The target was a helix-turn-helix domain-containing protein from Bacteroidales.

Target sequence: MNIINQVKITKSNSLGSDNVVENIHTDQDIEKLNKLYDNITTYLHKKKPYCDPDFTISQLSEAIDSNITYISKAIKLNKDVNFNIFINSYRIDMVKEMLNNDYQNKYTMRYIYTSSGFRHQSTFNKVFKQISGVTPSEYIKKLELDRHKGEKAALD

Starting minibinder: ETVAELEEMIRDFKEQIEFLKEQAAETKALIAELKGKGLDSKEAQSRYNILLENLKDVREDLARLKKQLKKRKKKKKTGKGGGGKKNN

Predicted starting complex, target first:
Amino acid sequence: MNIINQVKITKSNSLGSDNVVENIHTDQDIEKLNKLYDNITTYLHKKKPYCDPDFTISQLSEAIDSNITYISKAIKLNKDVNFNIFINSYRIDMVKEMLNNDYQNKYTMRYIYTSSGFRHQSTFNKVFKQISGVTPSEYIKKLELDRHKGEKAALD
Amino acid sequence: ETVAELEEMIRDFKEQIEFLKEQAAETKALIAELKGKGLDSKEAQSRYNILLENLKDVREDLARLKKQLKKRKKKKKTGKGGGGKKNN
């Protein structure tokens, strides 16, 4: 099986090598980009560098021993977004997690969004709405309503 | 950011203020009830302080956005009206 595939590749080099080699090279490049993407997501989960508002794609490239072009391609291939949107999605997920766990409303909104990597409330609200489709206040209202229904009564 | 974006953000902050005011009023009433019954109110007091701090932050940012919106609208009008006053 593998020997037949090697012979096909070798025979193709002289006749249609640009098309065949390019397709095989593209498949190998996709595999490398997907492995890079897994390394990116593992690093982000483990170190949470997005909590730093100054976190950059250059810092990511240094941390995982890659380059900016490949990182951008890996993110684009897997999520169809740029680096800024990709990182902001992690920040917003952390905000939502903190809000979901803050049942007694123990933390200020400023503490929550600064802990997640946002400097300014207006930028945070804009990005939250862009990514979530709702404002932070709409999200919190829904949380409070769902908590009341779960505490008071049977479902419906 | 555009005038439309500023107007949307201002609307969203106004709605957030009204929500926070409602929550603060409910929590203040709970504190008074717990104190009247001789029950522990420390958790409700902590929540009330958090709500007031959130209110302060949103009100300050709303005020900044309103000034920013006025500035953007005046800049569009001075190109037409010719009033001659300039701000840096």
């Amino acid at each position: 099986m593998n020997i037949i595939n090697q012979v096909k590749i070798t025979k193709s080099n002289s006749l249609g090598s640009d098309n065949v080699v390019e397709n095989i090279h593209t498949d190998q490049d996709i595999e490398k980009l997907n492995k890079l993407y897994d390394n990116i997501t593992t690093y982000l989960h483990k170190k949470k560098p997005y909590c730093d508002p100054d976190f950059t794609i250059s810092q990511l490239s240094e941390a995982i021993d890659s380059n900016i072009t490949y990182i951008s391609k890996a993110i684009k291939l897997n999520k169809d977004v740029n680096f800024n949107i990709f990182i902001n999605s992690y920040r917003i997920d952390m905000v939502k997690e903190m809000l979901n766990n803050d049942y007694q409303n123990k933390y200020t909104m400023r503490y929550i969004y600064t802990s997640s990597g946002f400097r300014h409330q207006s930028t945070f609200n804009k990005v939250f709405k862009q990514i979530s489709g709702v404002t932070p206040s709409e999200y919190i209202k829904k949380l409070e309503l769902d908590r009341h229904k779960g505490e008071k009564a049977a479902l419906d | 950011e555009t005038v439309a974006e500023l107007e949307e953000m201002i609307r969203d902050f106004k709605e957030q203020i009204e929500f926070l005011k409602e929550q603060a009023a409910e929590t203040k009433a709970l504190i008074a009830e717990l104190k009247g019954k001789g029950l522990d109110s420390k958790e409700a007091q902590s929540r009330y302080n958090i709500l007031l701090e959130n209110l302060k932050d949103v009100r300050e940012d709303l005020a900044r956005l309103k000034k920013q919106l006025k500035k953007r609208k005046k800049k569009k009008k001075t190109g037409k009206g010719g009033g001659g006053k300039k701000n840096n």

All structures here were computer models, and every effect on binding was predicted by evaluating those models rather than measured.

Round 1 tested Q23K, which was predicted to bind about as tightly as the starting design. Q23, in the binder's first helix, had no stable contact with the target. The lysine only grazed the target's E144, forming no salt bridge, and binder D61 lost its hydrogen bond to target Q121. The starting design remained the incumbent.

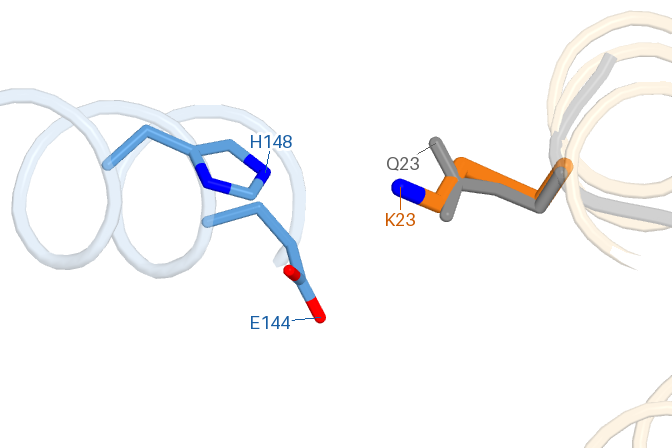
Q23K beside target E144 and H148, with the old side chain in gray, the new one in orange and target residues in blue. Only one of the repeated predictions is pictured each time, with dashes for its possible hydrogen bonds; a bond that most other predictions lack is treated as absent in the text.

Round 2 introduced F13D, and the variant was predicted to bind more tightly. The phenylalanine in helix 1 had rested against target Q121 and N125, whereas the aspartate formed a hydrogen bond with N125. Both target residues are polar, so a small hydrogen-bond acceptor probably suited them better than an aromatic ring. Helix 2 adjusted as well: binder R47 and R64 gained hydrogen bonds to target N105 and S122, respectively, while binder D61 traded its bond to target Q121 for contact with S122. The F13D design became the incumbent.

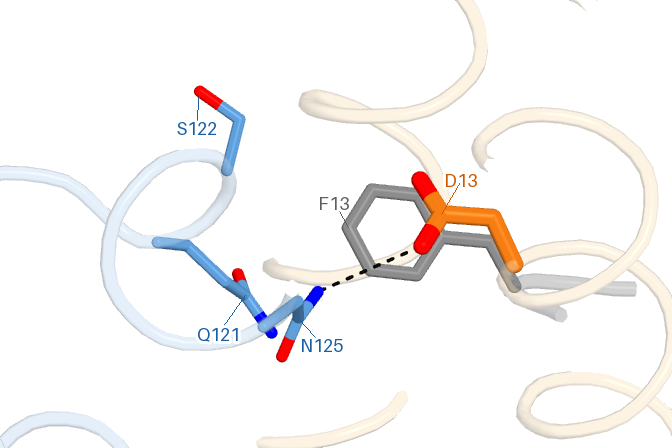
F13D with target Q121, S122 and N125.

In round 3, D12M+Q16N+E60Y was predicted to bind more weakly than the incumbent. Binder D12, in helix 1, had formed a salt bridge with target K129 and lain against T135. Methionine touched both, along with N125, but could not pair with the lysine's charge. The shorter N16 kept the glutamine's hydrogen bond to target S137 but lost its packing there, and position 60 in helix 2 had no lasting contact with either side chain. The missing salt bridge was a plausible cause, although the mutations were not separated. None was kept.

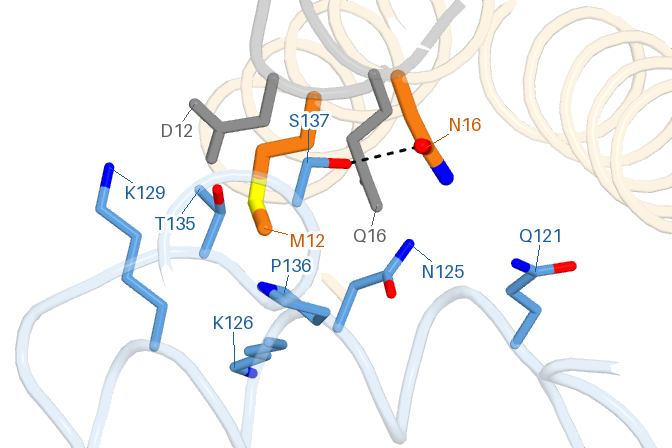
D12M and Q16N with nearby target residues, including N125, K129, T135 and S137.

I50F, in round 4, was predicted to bind far more weakly. The isoleucine in helix 2 had nestled against Y107 and T108 in a target loop. With phenylalanine, the binder could not be placed reliably on the target, so there were no new contacts to read. The ring may have been too large or the wrong shape for this spot. I50 stayed.

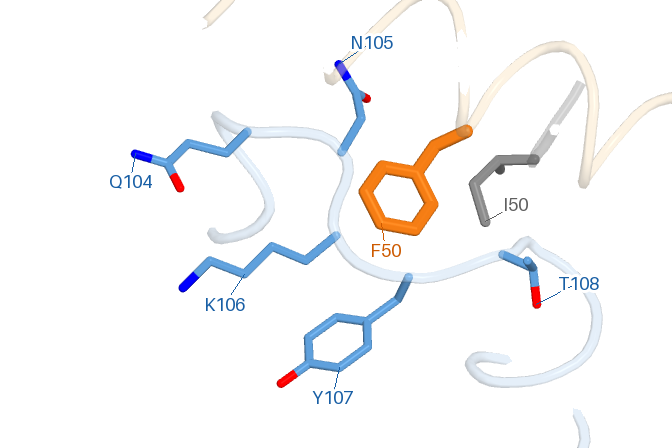
I50F beside the target loop from Q104 to T108.

Round 5 tried K75E, with essentially no change in predicted binding. This binder loop position made no persistent target contact as either lysine or glutamate, which probably explained why reversing its charge mattered so little. Elsewhere, the hydrogen bonding to target S122 passed from binder R64 to D61. The incumbent was retained.

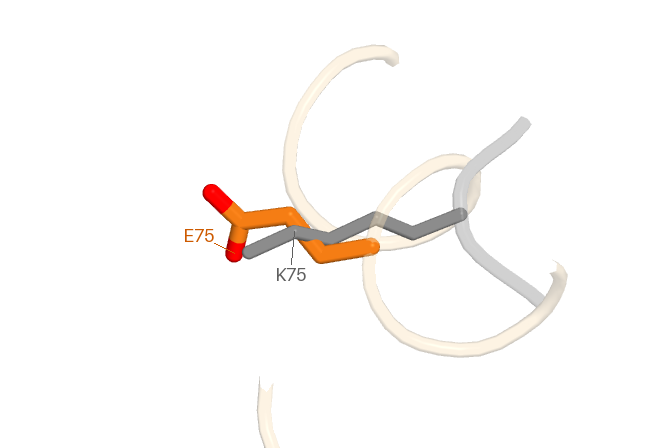
K75E, with no target residue close enough to be drawn.

With R47Y in round 6, the design was predicted to bind much more weakly. The arginine in helix 2 had lain against target N105 and hydrogen-bonded to it. Tyrosine still touched N105 and made a hydrogen bond to target E144, but the binder shifted on the target. Helix 2 gained contacts with target R110 and Q121, while binder D12 and Q16 in helix 1 lost their packing on target T135 and S137. Accommodating the rigid ring may have pulled helix 1 out of position. The mutation was dropped.

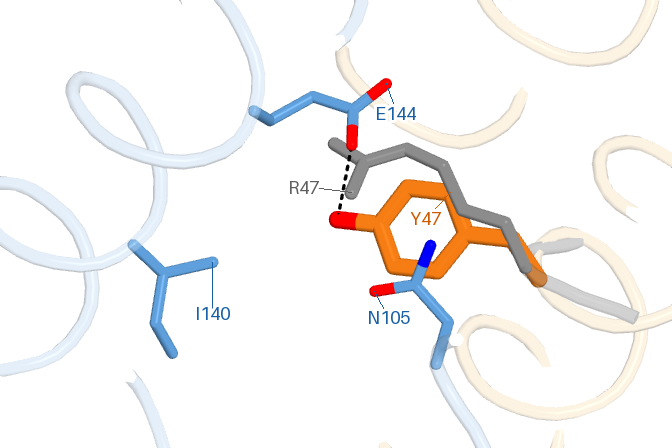
R47Y with target N105, I140 and E144, the old binder laid onto the new pose.

Round 7 tested E1W, which was predicted to bind more tightly. The glutamate at the binder's N-terminus had only brushed target K126, whereas tryptophan packed against it. Binder E5 and M9 also settled onto that lysine, and D61 replaced R64 as the hydrogen-bond partner of target S122. A lysine's long hydrocarbon stem offers a good surface for an aromatic ring, and covering it likely accounted for the gain. E1W joined F13D in the incumbent.

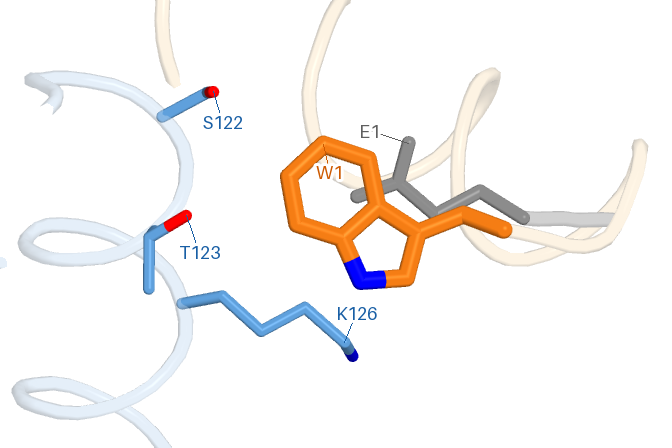
E1W with target S122, T123 and K126.

The round 8 combination, W1T+D12Y+V58L, was predicted to bind far more weakly. Threonine gave up the tryptophan's contact with target K126, and binder E5 came away from that lysine too. Y12 leaned on target K129 but lost the aspartate's salt bridge and its contact with T135, and the bridge from binder E8 to K129 also disappeared. In helix 2, L58 sat more fully against target Q121 than valine had. The weakened hold on both target lysines probably outweighed that addition, but no single mutation could be blamed. All were discarded.

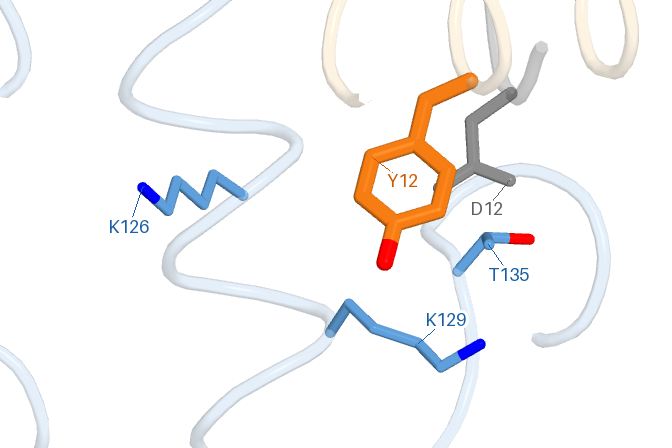
D12Y with target K126, K129 and T135.

Round 9 combined Q23K+K70P+K80L, and the result was predicted to bind more tightly. Binder Q23 had by then been just within reach of target E144, and this time the lysine formed a salt bridge with it. Positions 70 in helix 2 and 80 in helix 3 had no regular target contact before or after. The bridge was the visible gain, but Q23K alone had been neutral in the starting design, so indirect effects of the other mutations could not be excluded. All three were carried into the incumbent.

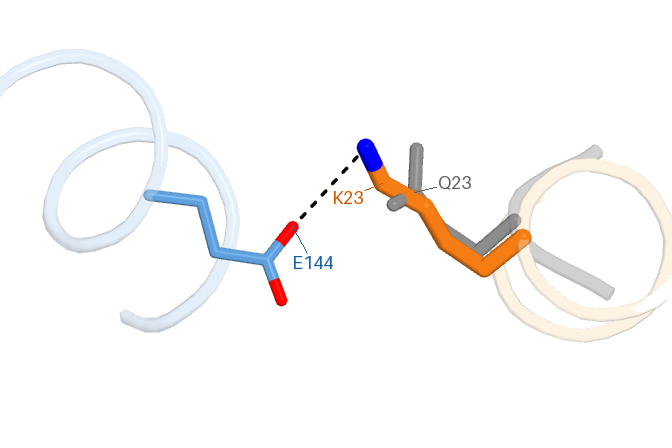
Q23K with target E144.

In round 10, D12N was predicted to bind much more weakly. Asparagine is nearly the size of aspartate but uncharged, and it lost the salt bridge to target K129, keeping only glancing contact with K129 and T135. Binder E8 lost its own bridge to K129, Q16 moved its hydrogen bond from target S137 to N125, and W1 lost contact with target T123. Coming from so small a change, this suggested that the charge at position 12 anchored much of helix 1, consistent with rounds 3 and 8. D12 was retained.

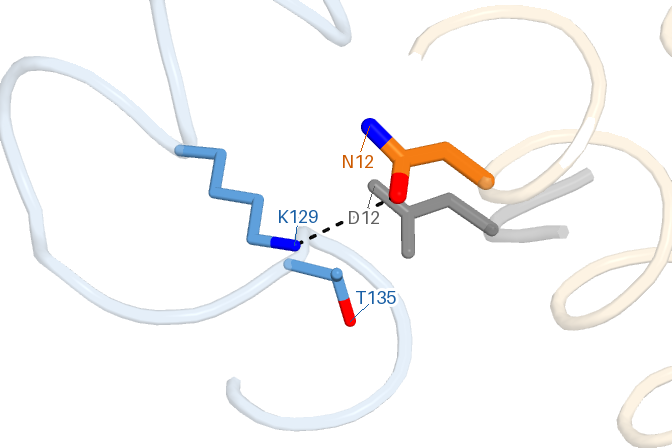
D12N with target K129 and T135.

For R47Q, in round 11, predicted binding was about the same as the incumbent's. Binder R47 had by then formed a salt bridge with target E144 while lying against N105. Glutamine gave up the bridge, kept the N105 contact and added a hydrogen bond to the backbone of target Q104. The charge thus seemed dispensable, and a flexible polar side chain appeared to fit where tyrosine had not. The incumbent kept its arginine.

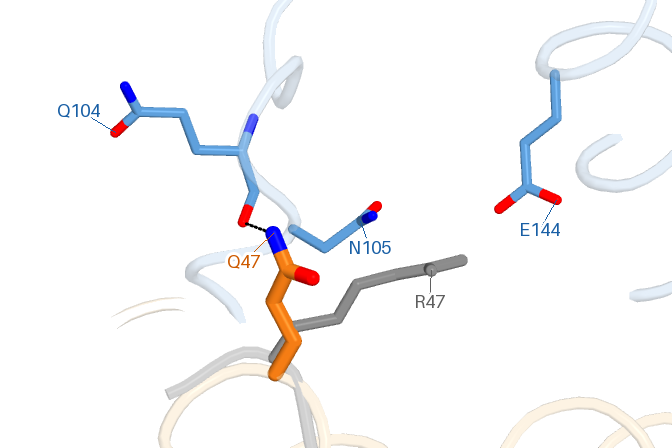
R47Q with target Q104, N105 and E144.

Round 12 tested I50Y, and the variant was predicted to bind far more weakly. Binder I50 had fitted against target K106, Y107 and T108, but the tyrosine variant yielded no trustworthy binding pose. Together with I50F, this suggested that the loop could not accommodate an aromatic ring here, with or without a hydroxyl. The mutation was not adopted.

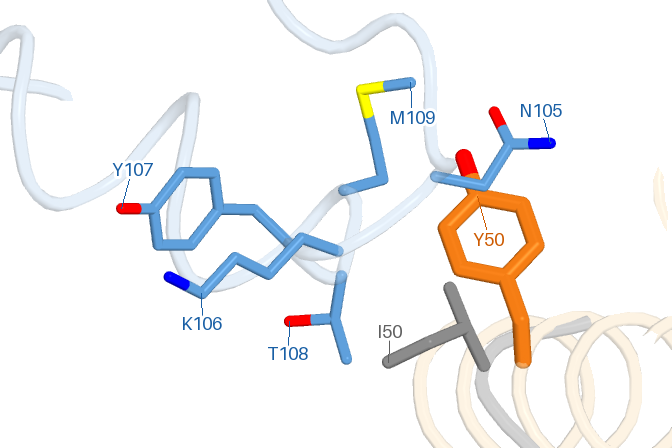
I50Y beside the target loop and neighboring residues from N105 to M109.

F19E followed in round 13 and was predicted to bind much more weakly. The phenylalanine in helix 1 had covered target S137, I140 and K141. Glutamate made a hydrogen bond to S137 but lost that packing and formed no salt bridge with K141. The binder shifted, and its E8 and D12 both lost their bridges to target K129. Unlike F13, this ring had a hydrophobic partner in I140, which may explain why an acid could replace one phenylalanine but not the other. F19 stayed.

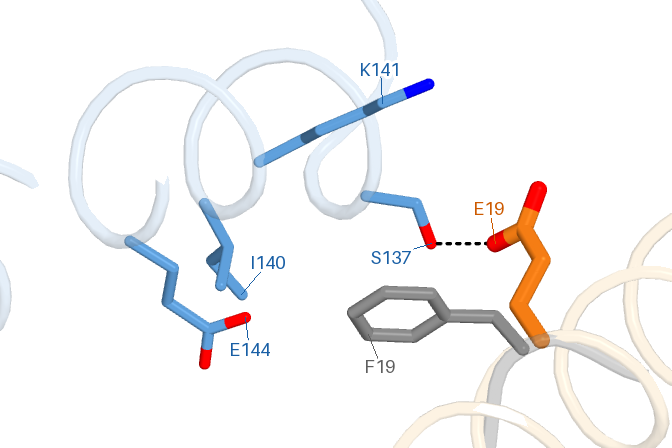
F19E with target S137, I140, K141 and E144.

Round 14 tried E43M, which left predicted binding roughly unchanged. The glutamate in helix 2 had barely reached target Q104, and methionine lay against it more closely. Extra contact with a polar loop residue at the edge of the interface apparently added little, and the incumbent stood.

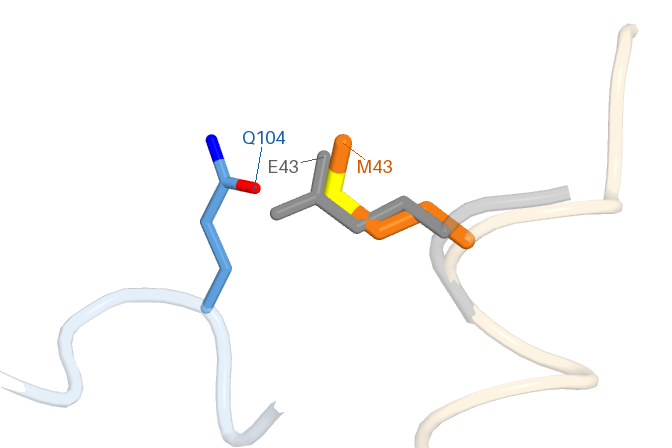
E43M with target Q104.

In round 15, E43P was predicted to bind about as tightly as the incumbent. Proline lost even the glutamate's faint contact with target Q104. Since neither adding nor removing that contact mattered, binder position 43 seemed to contribute little. E43 was left in place.

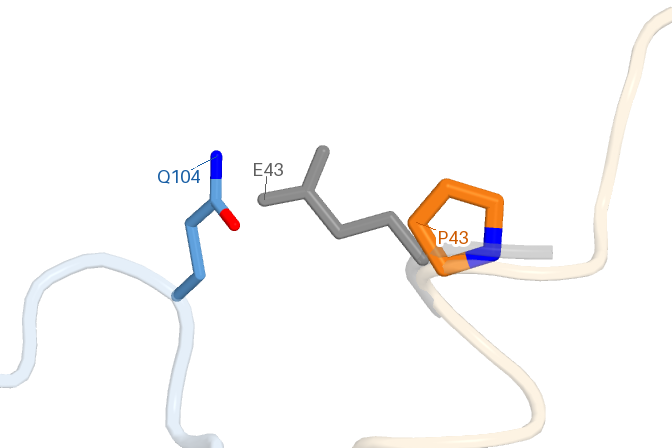
E43P with target Q104.

Round 16 brought together E5Y+D12G+I50R, a variant predicted to bind far more weakly. The mutations removed binder E5's salt bridge to target K126, removed the D12 side chain that paired with target K129, and put a long, charged residue where I50 had met the target loop. No dependable pose emerged. Earlier rounds made positions 12 and 50 likely contributors, but the effect of E5Y could not be separated. None was carried forward.

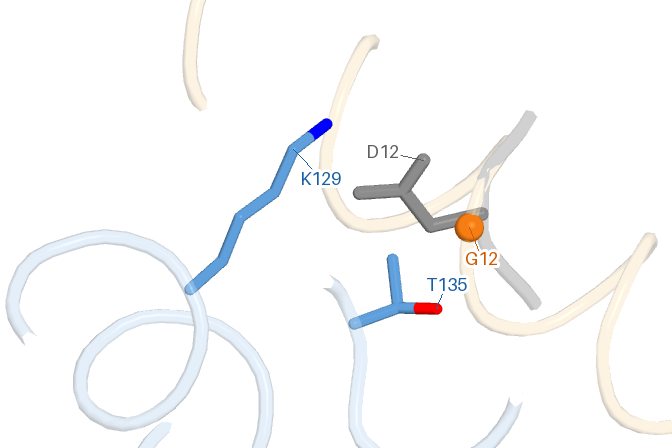
D12G with target K129 and T135, the variant laid onto the earlier design's pose.

The best design overall was the incumbent from round 9, carrying E1W+F13D+Q23K+K70P+K80L. It was predicted to bind far more tightly than the starting design, and its interface was modelled with confidence.

Final minibinder: WTVAELEEMIRDDKEQIEFLKEKAAETKALIAELKGKGLDSKEAQSRYNILLENLKDVREDLARLKKQLPKRKKKKKTGLGGGGKKNN

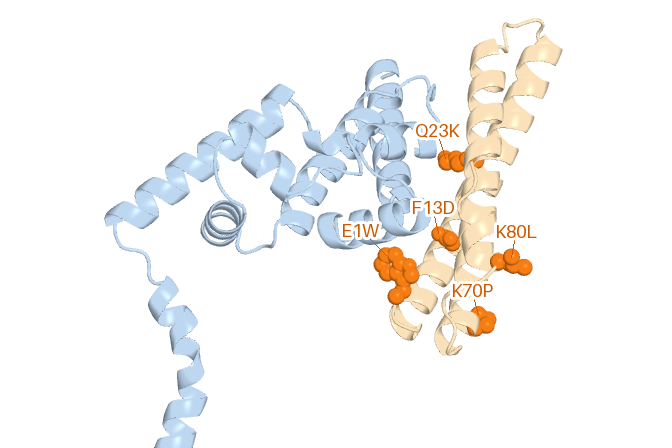
The final complex, with the target in pale blue, the binder in pale orange and the side chains that differ from the start as orange spheres.

Against this target, the predictions favored a first helix that combined well-placed acids with aromatic packing. The clearest requirements were a negative charge at binder position 12, joining E8 at target K129, and a hydrophobic ring at position 19 over target I140 and K141. Tryptophan at position 1 was favored against target K126, alongside binder E5 and M9, as was aspartate at position 13 facing target N125. Lysine at position 23 could pair with target E144, though its benefit appeared only in combination.

On helix 2, the predictions favored a compact, branched hydrophobe, isoleucine, at position 50 against target K106 to T108, and either arginine or glutamine at position 47 beside target N105. Binder N54, D57 and D61 supplied polar contacts to the target's M109 backbone, R110 and S122, but were never varied. Positions 43 and 75 tolerated the changes tried. The changes to avoid were neutralizing position 12, putting an acid at 19, and placing aromatic rings at 47 or 50.